The target is RNA polymerase subunit sigma-70 from Eubacteriales, possibly a single domain of it.

Target sequence: MTREQLENYHDIIVRLKDLKTTIVTDSVKGSLDEYPYINHSVTLHGVRRDEKARQEVKLLEQEKDAIDGFIDGIEDVRVRNILDWKYRKGFGWNEIAAHSGRSISAEKEYSRRFFKRNLQK

Starting nanobody, numbered sequentially along the chain: QVQLQESGGGLVQAGGSLRLSCAASGYTPFILYMGWYRQAPGKEREFVAAITFSGITLYADSVKGRFTISRDNAKNTVYLQMNSLKPEDTAVYYCAAEQFFRGRRNDYWGQGTQVTVSS

Structure prediction before any mutation:
């Protein structure tokens, strides 16, 4: 798990919300065939938008679970809290420092050391 | 901003194998996943397989156990290894990618590569 993968967490959450809205909207439109400009399911590049969205939800929920499992499995409580606050709760470093009772630079440096030790090939 | 270039399509006998490749170029950071769709004549484009940046995979039921998607992050390239090919796998195969960057979502598609499986 790299820092770039963790940085995707918020975007995954936002995208999942958008995709779930698309699924509900297109399912309703598909059952209301009396509206000419929504007569069929929305199709993009030959793919039904609701079908594409369902596949994306399955994929991204598994990616979210992988990120959750990584963070929840960190033995060092301080690192686990920093990563949870930073990447899952979306806190800025000032909020993280306030929650931890440590300085911004201390928490940045502590998490940086964790990533340095845990960089993969 | 992102270009997808497919390769590896062709004609193969039933039971044979092909390996498709899709290289992403341009501004590739923040790609959430890449994958493959296929479209047979007269049909809608259907999902085949996808892989996330972290390596999480998803397959259509019709290809599970026969197809394997993989990713080389250093090359920004995804591969689709297609084994035990059947005539019903005949289609144009399209690479797709989803990018999220600065609040914008962009869907990218390749030009397609033909796979023909003869009986």
């Amino acid at each position: 798990m790299t820092r770039e993968q963790l940085e995707n967490y918020h975007d995954i959450i936002v995208r999942l919300k958008d995709l779930k809205t698309t699924i509900v909207t297109d399912s309703v439109k598909g059952s209301l065939d009396e509206y000419p400009y929504i007569n069929h399911s929305v199709t993009l590049h030959g793919v039904r938008r609701d079908e594409k969205a369902r596949q994306e939800v399955k994929l991204l929920e598994q990616e979210k679970d992988a990120i959750d499992g990584f963070i929840d499995g960190i033995e060092d409580v301080r690192v686990r809290n920093i990563l949870d606050w930073k990447y899952r709760k979306g806190f800025g470093w000032n909020e993280i420092a306030a929650h931890s009772g440590r300085s911004i630079s201390a928490e940045k440096e502590y998490s940086r050391r964790f990533f340095k030790r845990n960089l993969q090939k | 901003q992102v270009q997808l270039q497919e390769s590896g399509g062709g004609l193969v006998q039933a039971g044979g194998s092909l390996r498709l490749s899709c290289a992403a170029s341009g501004y590739t950071p923040f790609i959430l996943y890449m994958g493959w769709y296929r479209q047979a004549p007269g049909k809608e484009r259907e999902f085949v397989a996808a892989i996330t940046f972290s390596g999480i995979t998803l397959y259509a039921d019709s290809v599970k156990g026969r197809f394997t998607i993989s990713r080389d992050n250093a090359k920004n390239t995804v591969y689709l290894q297609m084994n035990s090919l059947k005539p019903e796998d005949t289609a144009v195969y399209y690479c797709a990618a989803e990018q999220f960057f600065r609040g914008r979502r962009n869907d990218y598609w390749g030009q397609g590569t033909q796979v023909t499986v003869s009986s």

All complexes described here are models, and their binding outcomes are computed rather than measured.

## Ser54Tyr + Arg105Lys

In the binder's CDR2, Ser54 rests against target Gln5 and hydrogen-bonds to Glu63, while Arg105 in CDR3 lies against the similarly charged target Arg15. The double mutant is expected to be a far weaker binder, and it cannot be placed reliably. Lysine keeps the charge, so the bulky tyrosine is the likelier culprit, though the pair does not separate them.

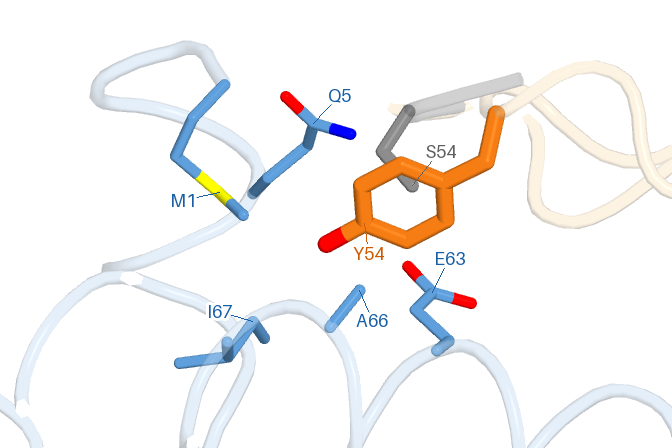
Ser54Tyr near target Gln5 and Glu63, with the old side chain gray, the new one orange and target residues blue. Only one of the repeated predictions is pictured each time, with dashes for its possible hydrogen bonds; the text goes by what most predictions agree on, which may be fewer bonds.

## Glu98Trp

Glu98 in CDR3 forms a salt bridge with target Arg15, close to the negative charge of target Glu56. Tryptophan is disfavored by the calculation. With no dependable pose, the cost could lie in the lost charge or in fitting a large ring between charged side chains.

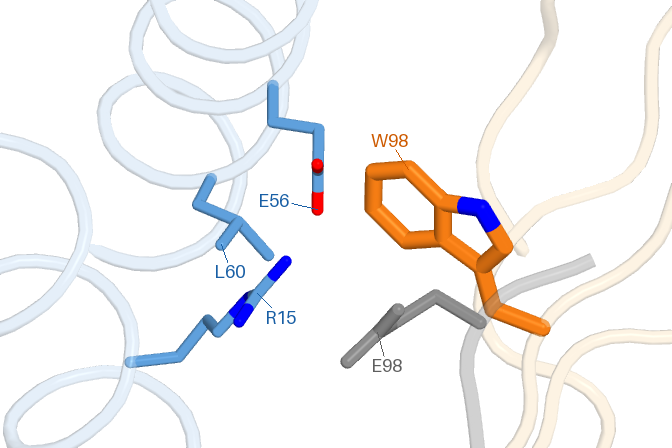
Glu98Trp with target Arg15, Glu56 and Leu60.

## Thr52Trp

Thr52 in CDR2 sits against target Leu59 and Glu63, hydrogen-bonding to the latter. The modelled interface deteriorates sharply, leaving no clear binding mode. An indole probably has no room against this helix, and it removes the hydroxyl as well.

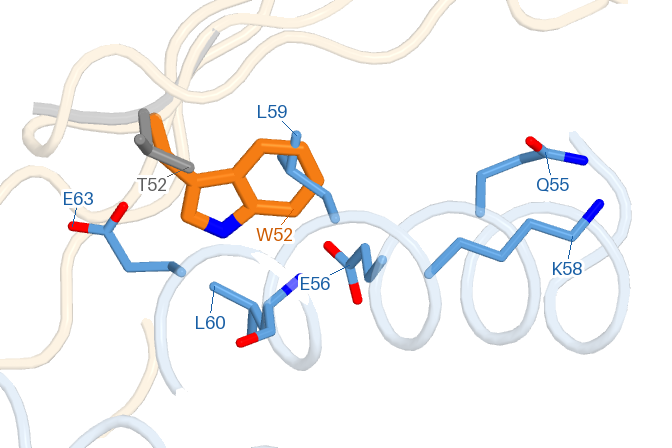
Thr52Trp, overlaid on the parent's pose, near target Leu59 and Glu63.

## Leu32Thr

Leu32 in CDR1 contacts target Asn8. Predicted binding is essentially unchanged, and the starting design remains the parent. Threonine only grazes target Asn8, Ile12 and Leu60, but binder Phe30 now reaches target Glu4 and binder Tyr33 reaches Leu60, which may compensate.

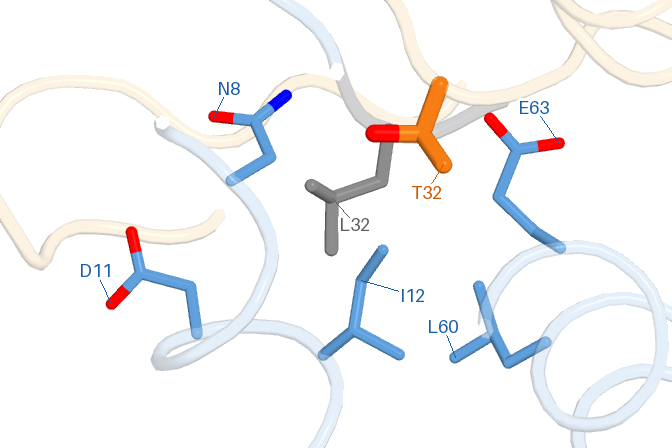
Leu32Thr with target Asn8, Ile12 and Leu60.

## Ser54Leu + Leu58Trp

Both positions are in CDR2: Ser54 hydrogen-bonds to target Glu63, and Leu58 lies across target Gln55, Lys58 and Leu59. The pair is predicted to weaken binding greatly. No trustworthy complex emerges, and either enlarged side chain could crowd the helix, with the lost serine hydroxyl a further possible cost.

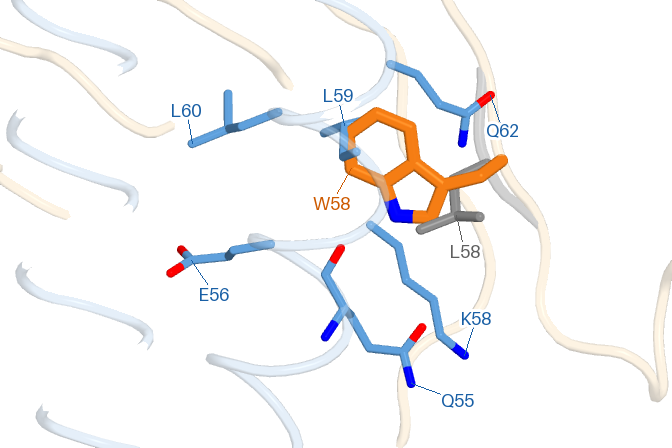
Leu58Trp, overlaid on the parent's pose, beside target Gln55, Lys58 and Leu59.

## Asp107Leu

Asp107 in CDR3 makes a salt bridge with target Lys52, near the like charge of Glu56. Leucine is expected to hurt badly, and its contacts cannot be assigned. A hydrophobic side chain presumably sits poorly among these charges.

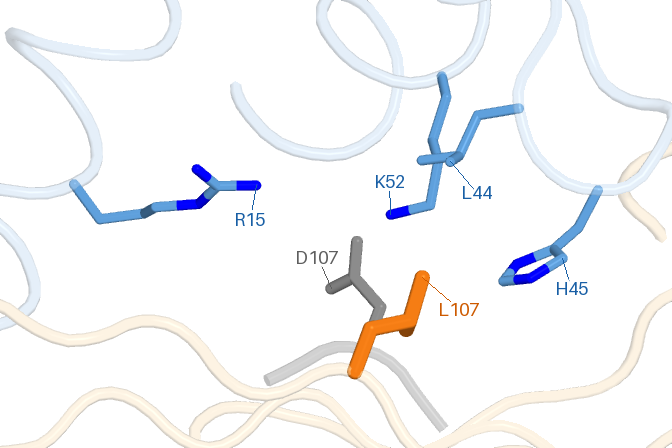
Asp107Leu with target Arg15, His45 and Lys52.

## Phe53Ala + Arg105Tyr

Phe53 in CDR2 leans on target Gln5, and binder Arg105 holds its positive charge next to target Arg15. The modelled interface improves, and this mutant becomes the parent. Ala53 hydrogen-bonds through its backbone to Gln5, binder Ser54 gains a backbone hydrogen bond to target Glu63, and Tyr105 keeps the contact with Arg15. Relief of charge repulsion and a better-seated CDR2 are both plausible, so neither mutation can take the credit alone.

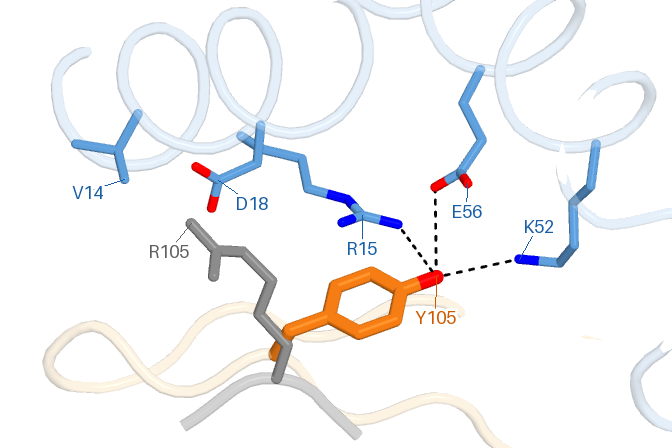
Arg105Tyr with target Val14, Arg15 and Asp18.

## Tyr33Asn

Tyr33 in CDR1 hydrogen-bonds to target Glu56 and lays its ring against Glu56 and Leu59. The calculation strongly disfavors asparagine and settles on no reliable pose. Although polar, asparagine is probably too short to reproduce that hydrogen bond or cover the leucine.

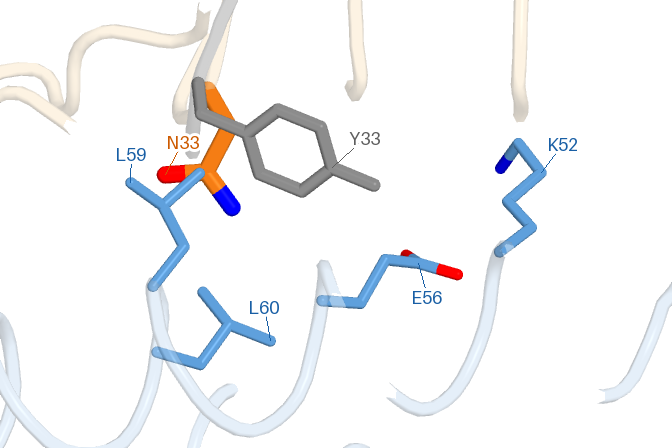
Tyr33Asn, overlaid on the parent's pose, with target Glu56 and Leu59.

## Leu32Tyr + Phe100Tyr

In this parent, Leu32 touches target Asn8 and Leu60, and Phe100 in CDR3 rests on target Asp11. Much weaker binding is predicted, and the mutant's placement is uncertain. Crowding at position 32 seems likely, since that is the larger change in shape, but the added hydroxyl at 100 could also contribute.

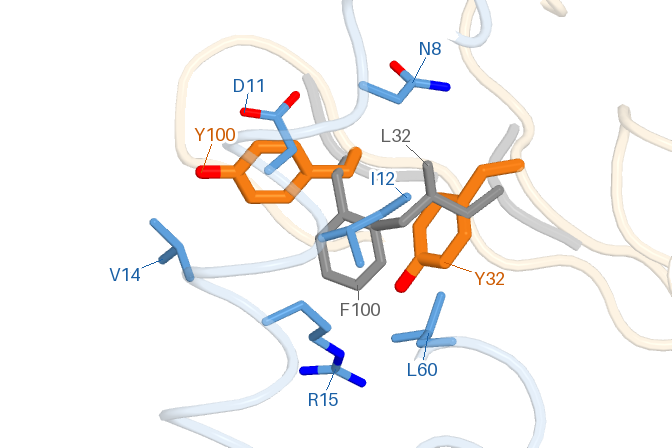
Leu32Tyr + Phe100Tyr with target Asn8, Asp11 and Leu60.

## Asp107Gln

Binder Asp107 still pairs with target Lys52. Glutamine makes little difference to the calculation and is not carried forward. It brushes target Lys52 and Glu56, while framework Tyr37 gains contact with Lys52. The salt bridge thus looks dispensable, and leucine's problem in the earlier parent was more likely its hydrophobicity or branched shape.

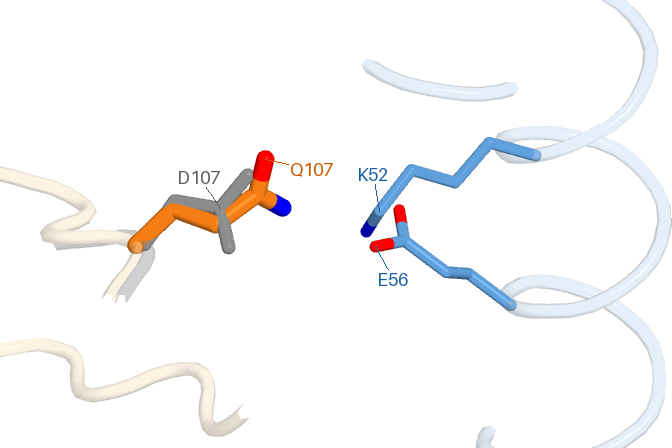
Asp107Gln with target Lys52 and Glu56.

## Phe30Thr + Leu58Gln

Phe30 in CDR1 contacts target Glu4 and hydrogen-bonds to it through the backbone, while binder Leu58 spans target Gln55, Lys58 and Leu59. Predicted binding holds steady, and the parent stays. Thr30 only skims target Asn8, and Gln58 keeps light contact with leucine's former partners, suggesting that neither original side chain is essential.

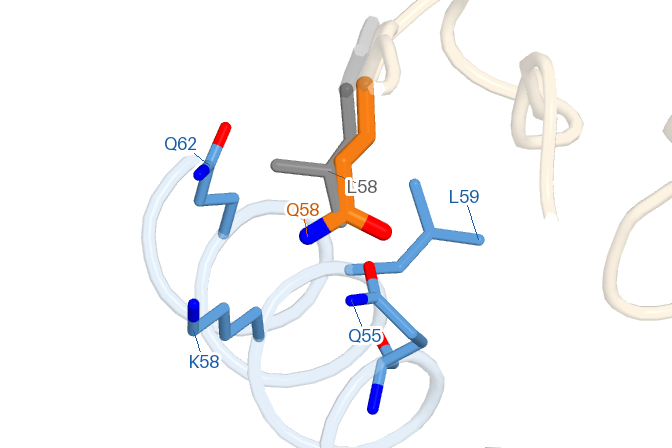
Leu58Gln with target Gln55, Lys58 and Leu59.

## Ile56Gln

Ile56 in CDR2 lies against target Gln62. The mutant is expected to be a much stronger binder and takes over as parent. Gln56 contacts both Gln62 and Ala66 on the target. Elsewhere, binder Thr57 gains a backbone hydrogen bond to Gln62, Ser54 reaches target Met1, and Tyr105 reaches target Asp11. A flexible polar side chain may suit this largely polar stretch of helix better than a β-branched hydrophobe, letting the loop settle closer.

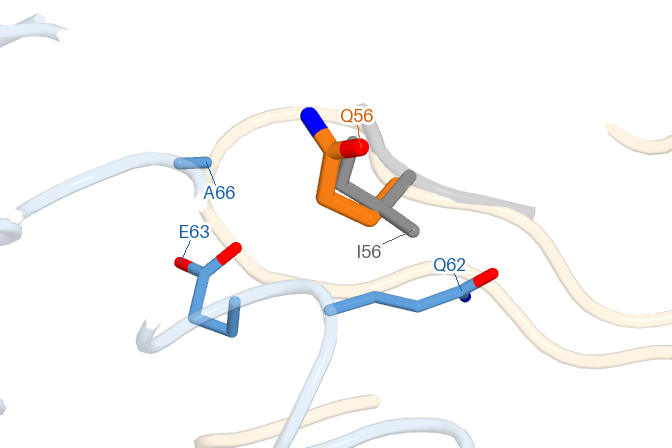
Ile56Gln with target Gln62, Glu63 and Ala66.

## Leu32Thr + Tyr105Thr

Binder Leu32 touches target Asn8, while Tyr105 now covers target Asp11, Val14 and Arg15 and hydrogen-bonds to the backbone of Asp11 and Arg15. The calculation has no real preference, so the parent is retained. Thr32 makes only glancing contacts, and Thr105 keeps just Arg15. Binder Tyr33 loses a hydrogen bond to target Lys52, and Ser54 leaves target Met1. Binder Phe100, however, spreads onto target Asn8, Ile12 and Arg15, perhaps making up the difference.

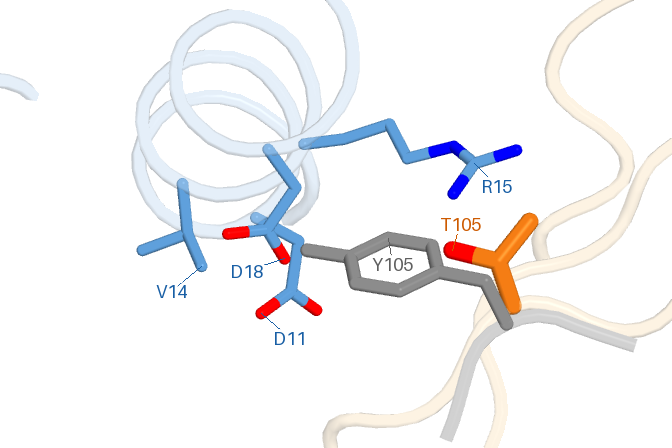
Tyr105Thr with target Asp11, Val14 and Arg15.

## Glu98Val

Binder Glu98 remains salt-bridged to target Arg15 and close to target Glu56. Valine is expected neither to help nor to hurt, and is not kept. It scarcely reaches target Arg15, Lys52 and Glu56, but binder Asp107 takes up a salt bridge with Arg15. This points to bulk, more than lost charge, as tryptophan's earlier difficulty.

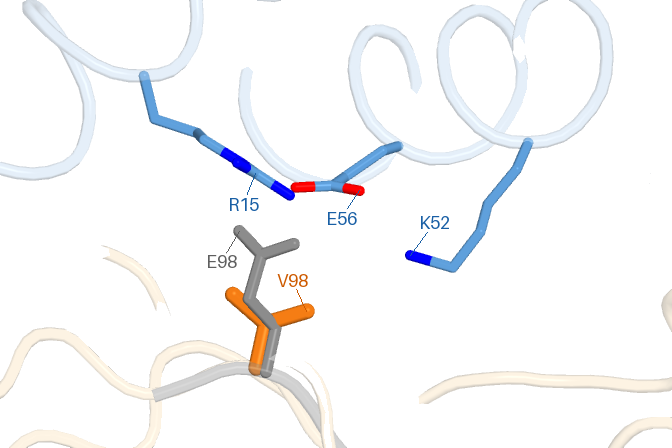
Glu98Val with target Arg15, Lys52 and Glu56.

## Ser54Lys

Binder Ser54 touches target Met1 and holds Glu63 through side-chain and backbone hydrogen bonds. Lysine is predicted to weaken binding severely, and no credible pose results. Although it could in principle pair with the glutamate, every mutant with a larger residue here fares badly, which suggests a tight site suited to a small hydroxyl.

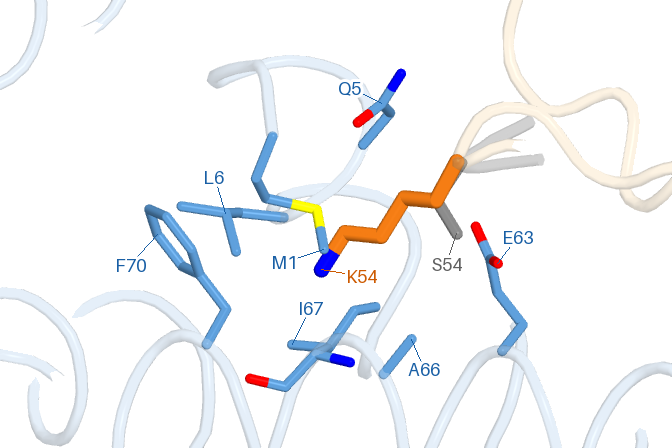
Ser54Lys, overlaid on the parent's pose, near target Met1, Gln5 and Glu63.

## Thr57Asn

Thr57 in CDR2 hydrogen-bonds to target Gln62 through its backbone. With asparagine, the modelled interface deteriorates drastically and its geometry is unresolved. The contacts do not explain this, though threonine's β-branching may support the local backbone conformation.

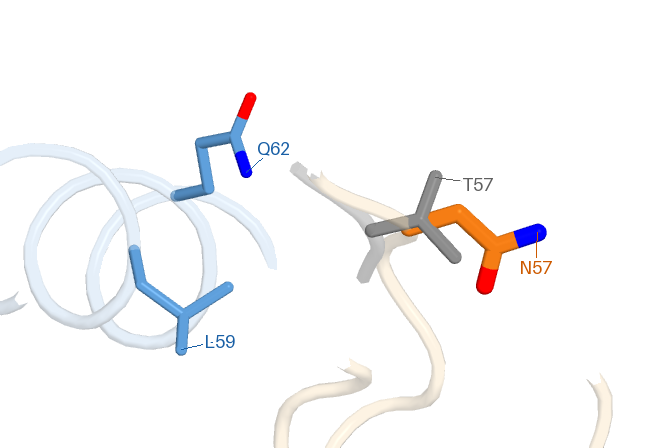
Thr57Asn, overlaid on the parent's pose, with target Leu59 and Gln62.

## Phe100Ala

Phe100 in CDR3 rests on target Asp11. Alanine is favored by the calculation and is carried forward. It keeps the Asp11 contact, while binder Leu32 regains target Leu60 and Tyr105 loses target Val14. A large hydrophobic ring may offer little beside a carboxylate, and removing it may let the neighboring loops adjust.

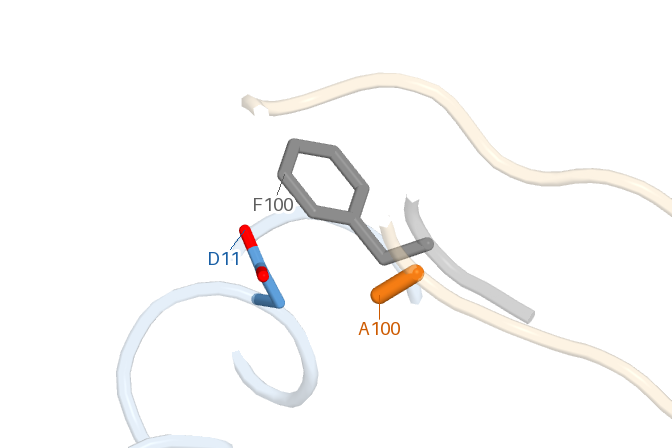
Phe100Ala with target Asp11.

## What the target wants

The best design overall is Phe53Ala + Ile56Gln + Phe100Ala + Arg105Tyr, which has a confidently modelled interface and is predicted to bind far better than the start.

Final sequence: QVQLQESGGGLVQAGGSLRLSCAASGYTPFILYMGWYRQAPGKEREFVAAITASGQTLYADSVKGRFTISRDNAKNTVYLQMNSLKPEDTAVYYCAAEQAFRGRYNDYWGQGTQVTVSS

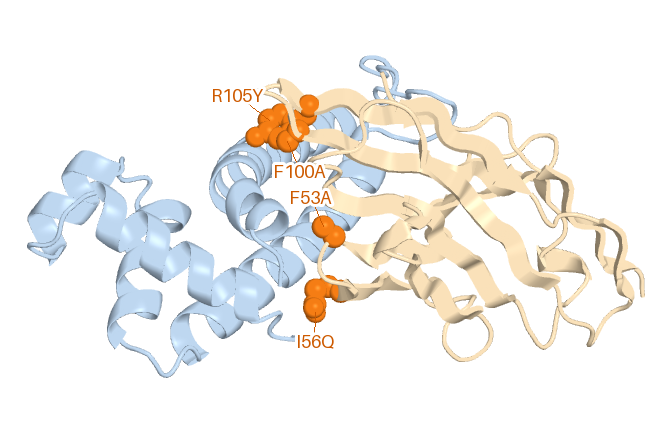
The final complex, with the target pale blue, the binder pale orange and side chains that differ from the start as orange spheres.

The predictions favor a binder that fits closely along the target helix from Lys52 to Ala66. Binder Tyr33 supplies a ring against target Leu59 and hydrogen bonds to Lys52 and Glu56, while the small hydroxyl residues Thr52 and Ser54 engage target Glu63. Around target Gln62, glutamine is preferred at binder position 56 and threonine at 57. Framework Tyr37, Arg45 and Trp109 cover the target's His45 to Val47 loop, though their importance is untested.

Facing the target's N-terminal helix, the calculation favors alanine at binder position 100, and alanine at 53 together with an uncharged residue at 105. The salt bridges from binder positions 98 and 107 each appear replaceable, with valine tolerated at the first and glutamine at the second.

The predictions argue against large side chains at binder positions 52, 54 and 98, leucine at 107, and asparagine at 33 or 57. Aromatic rings at 32 and 58 are also suspect, though that evidence comes only from double mutants.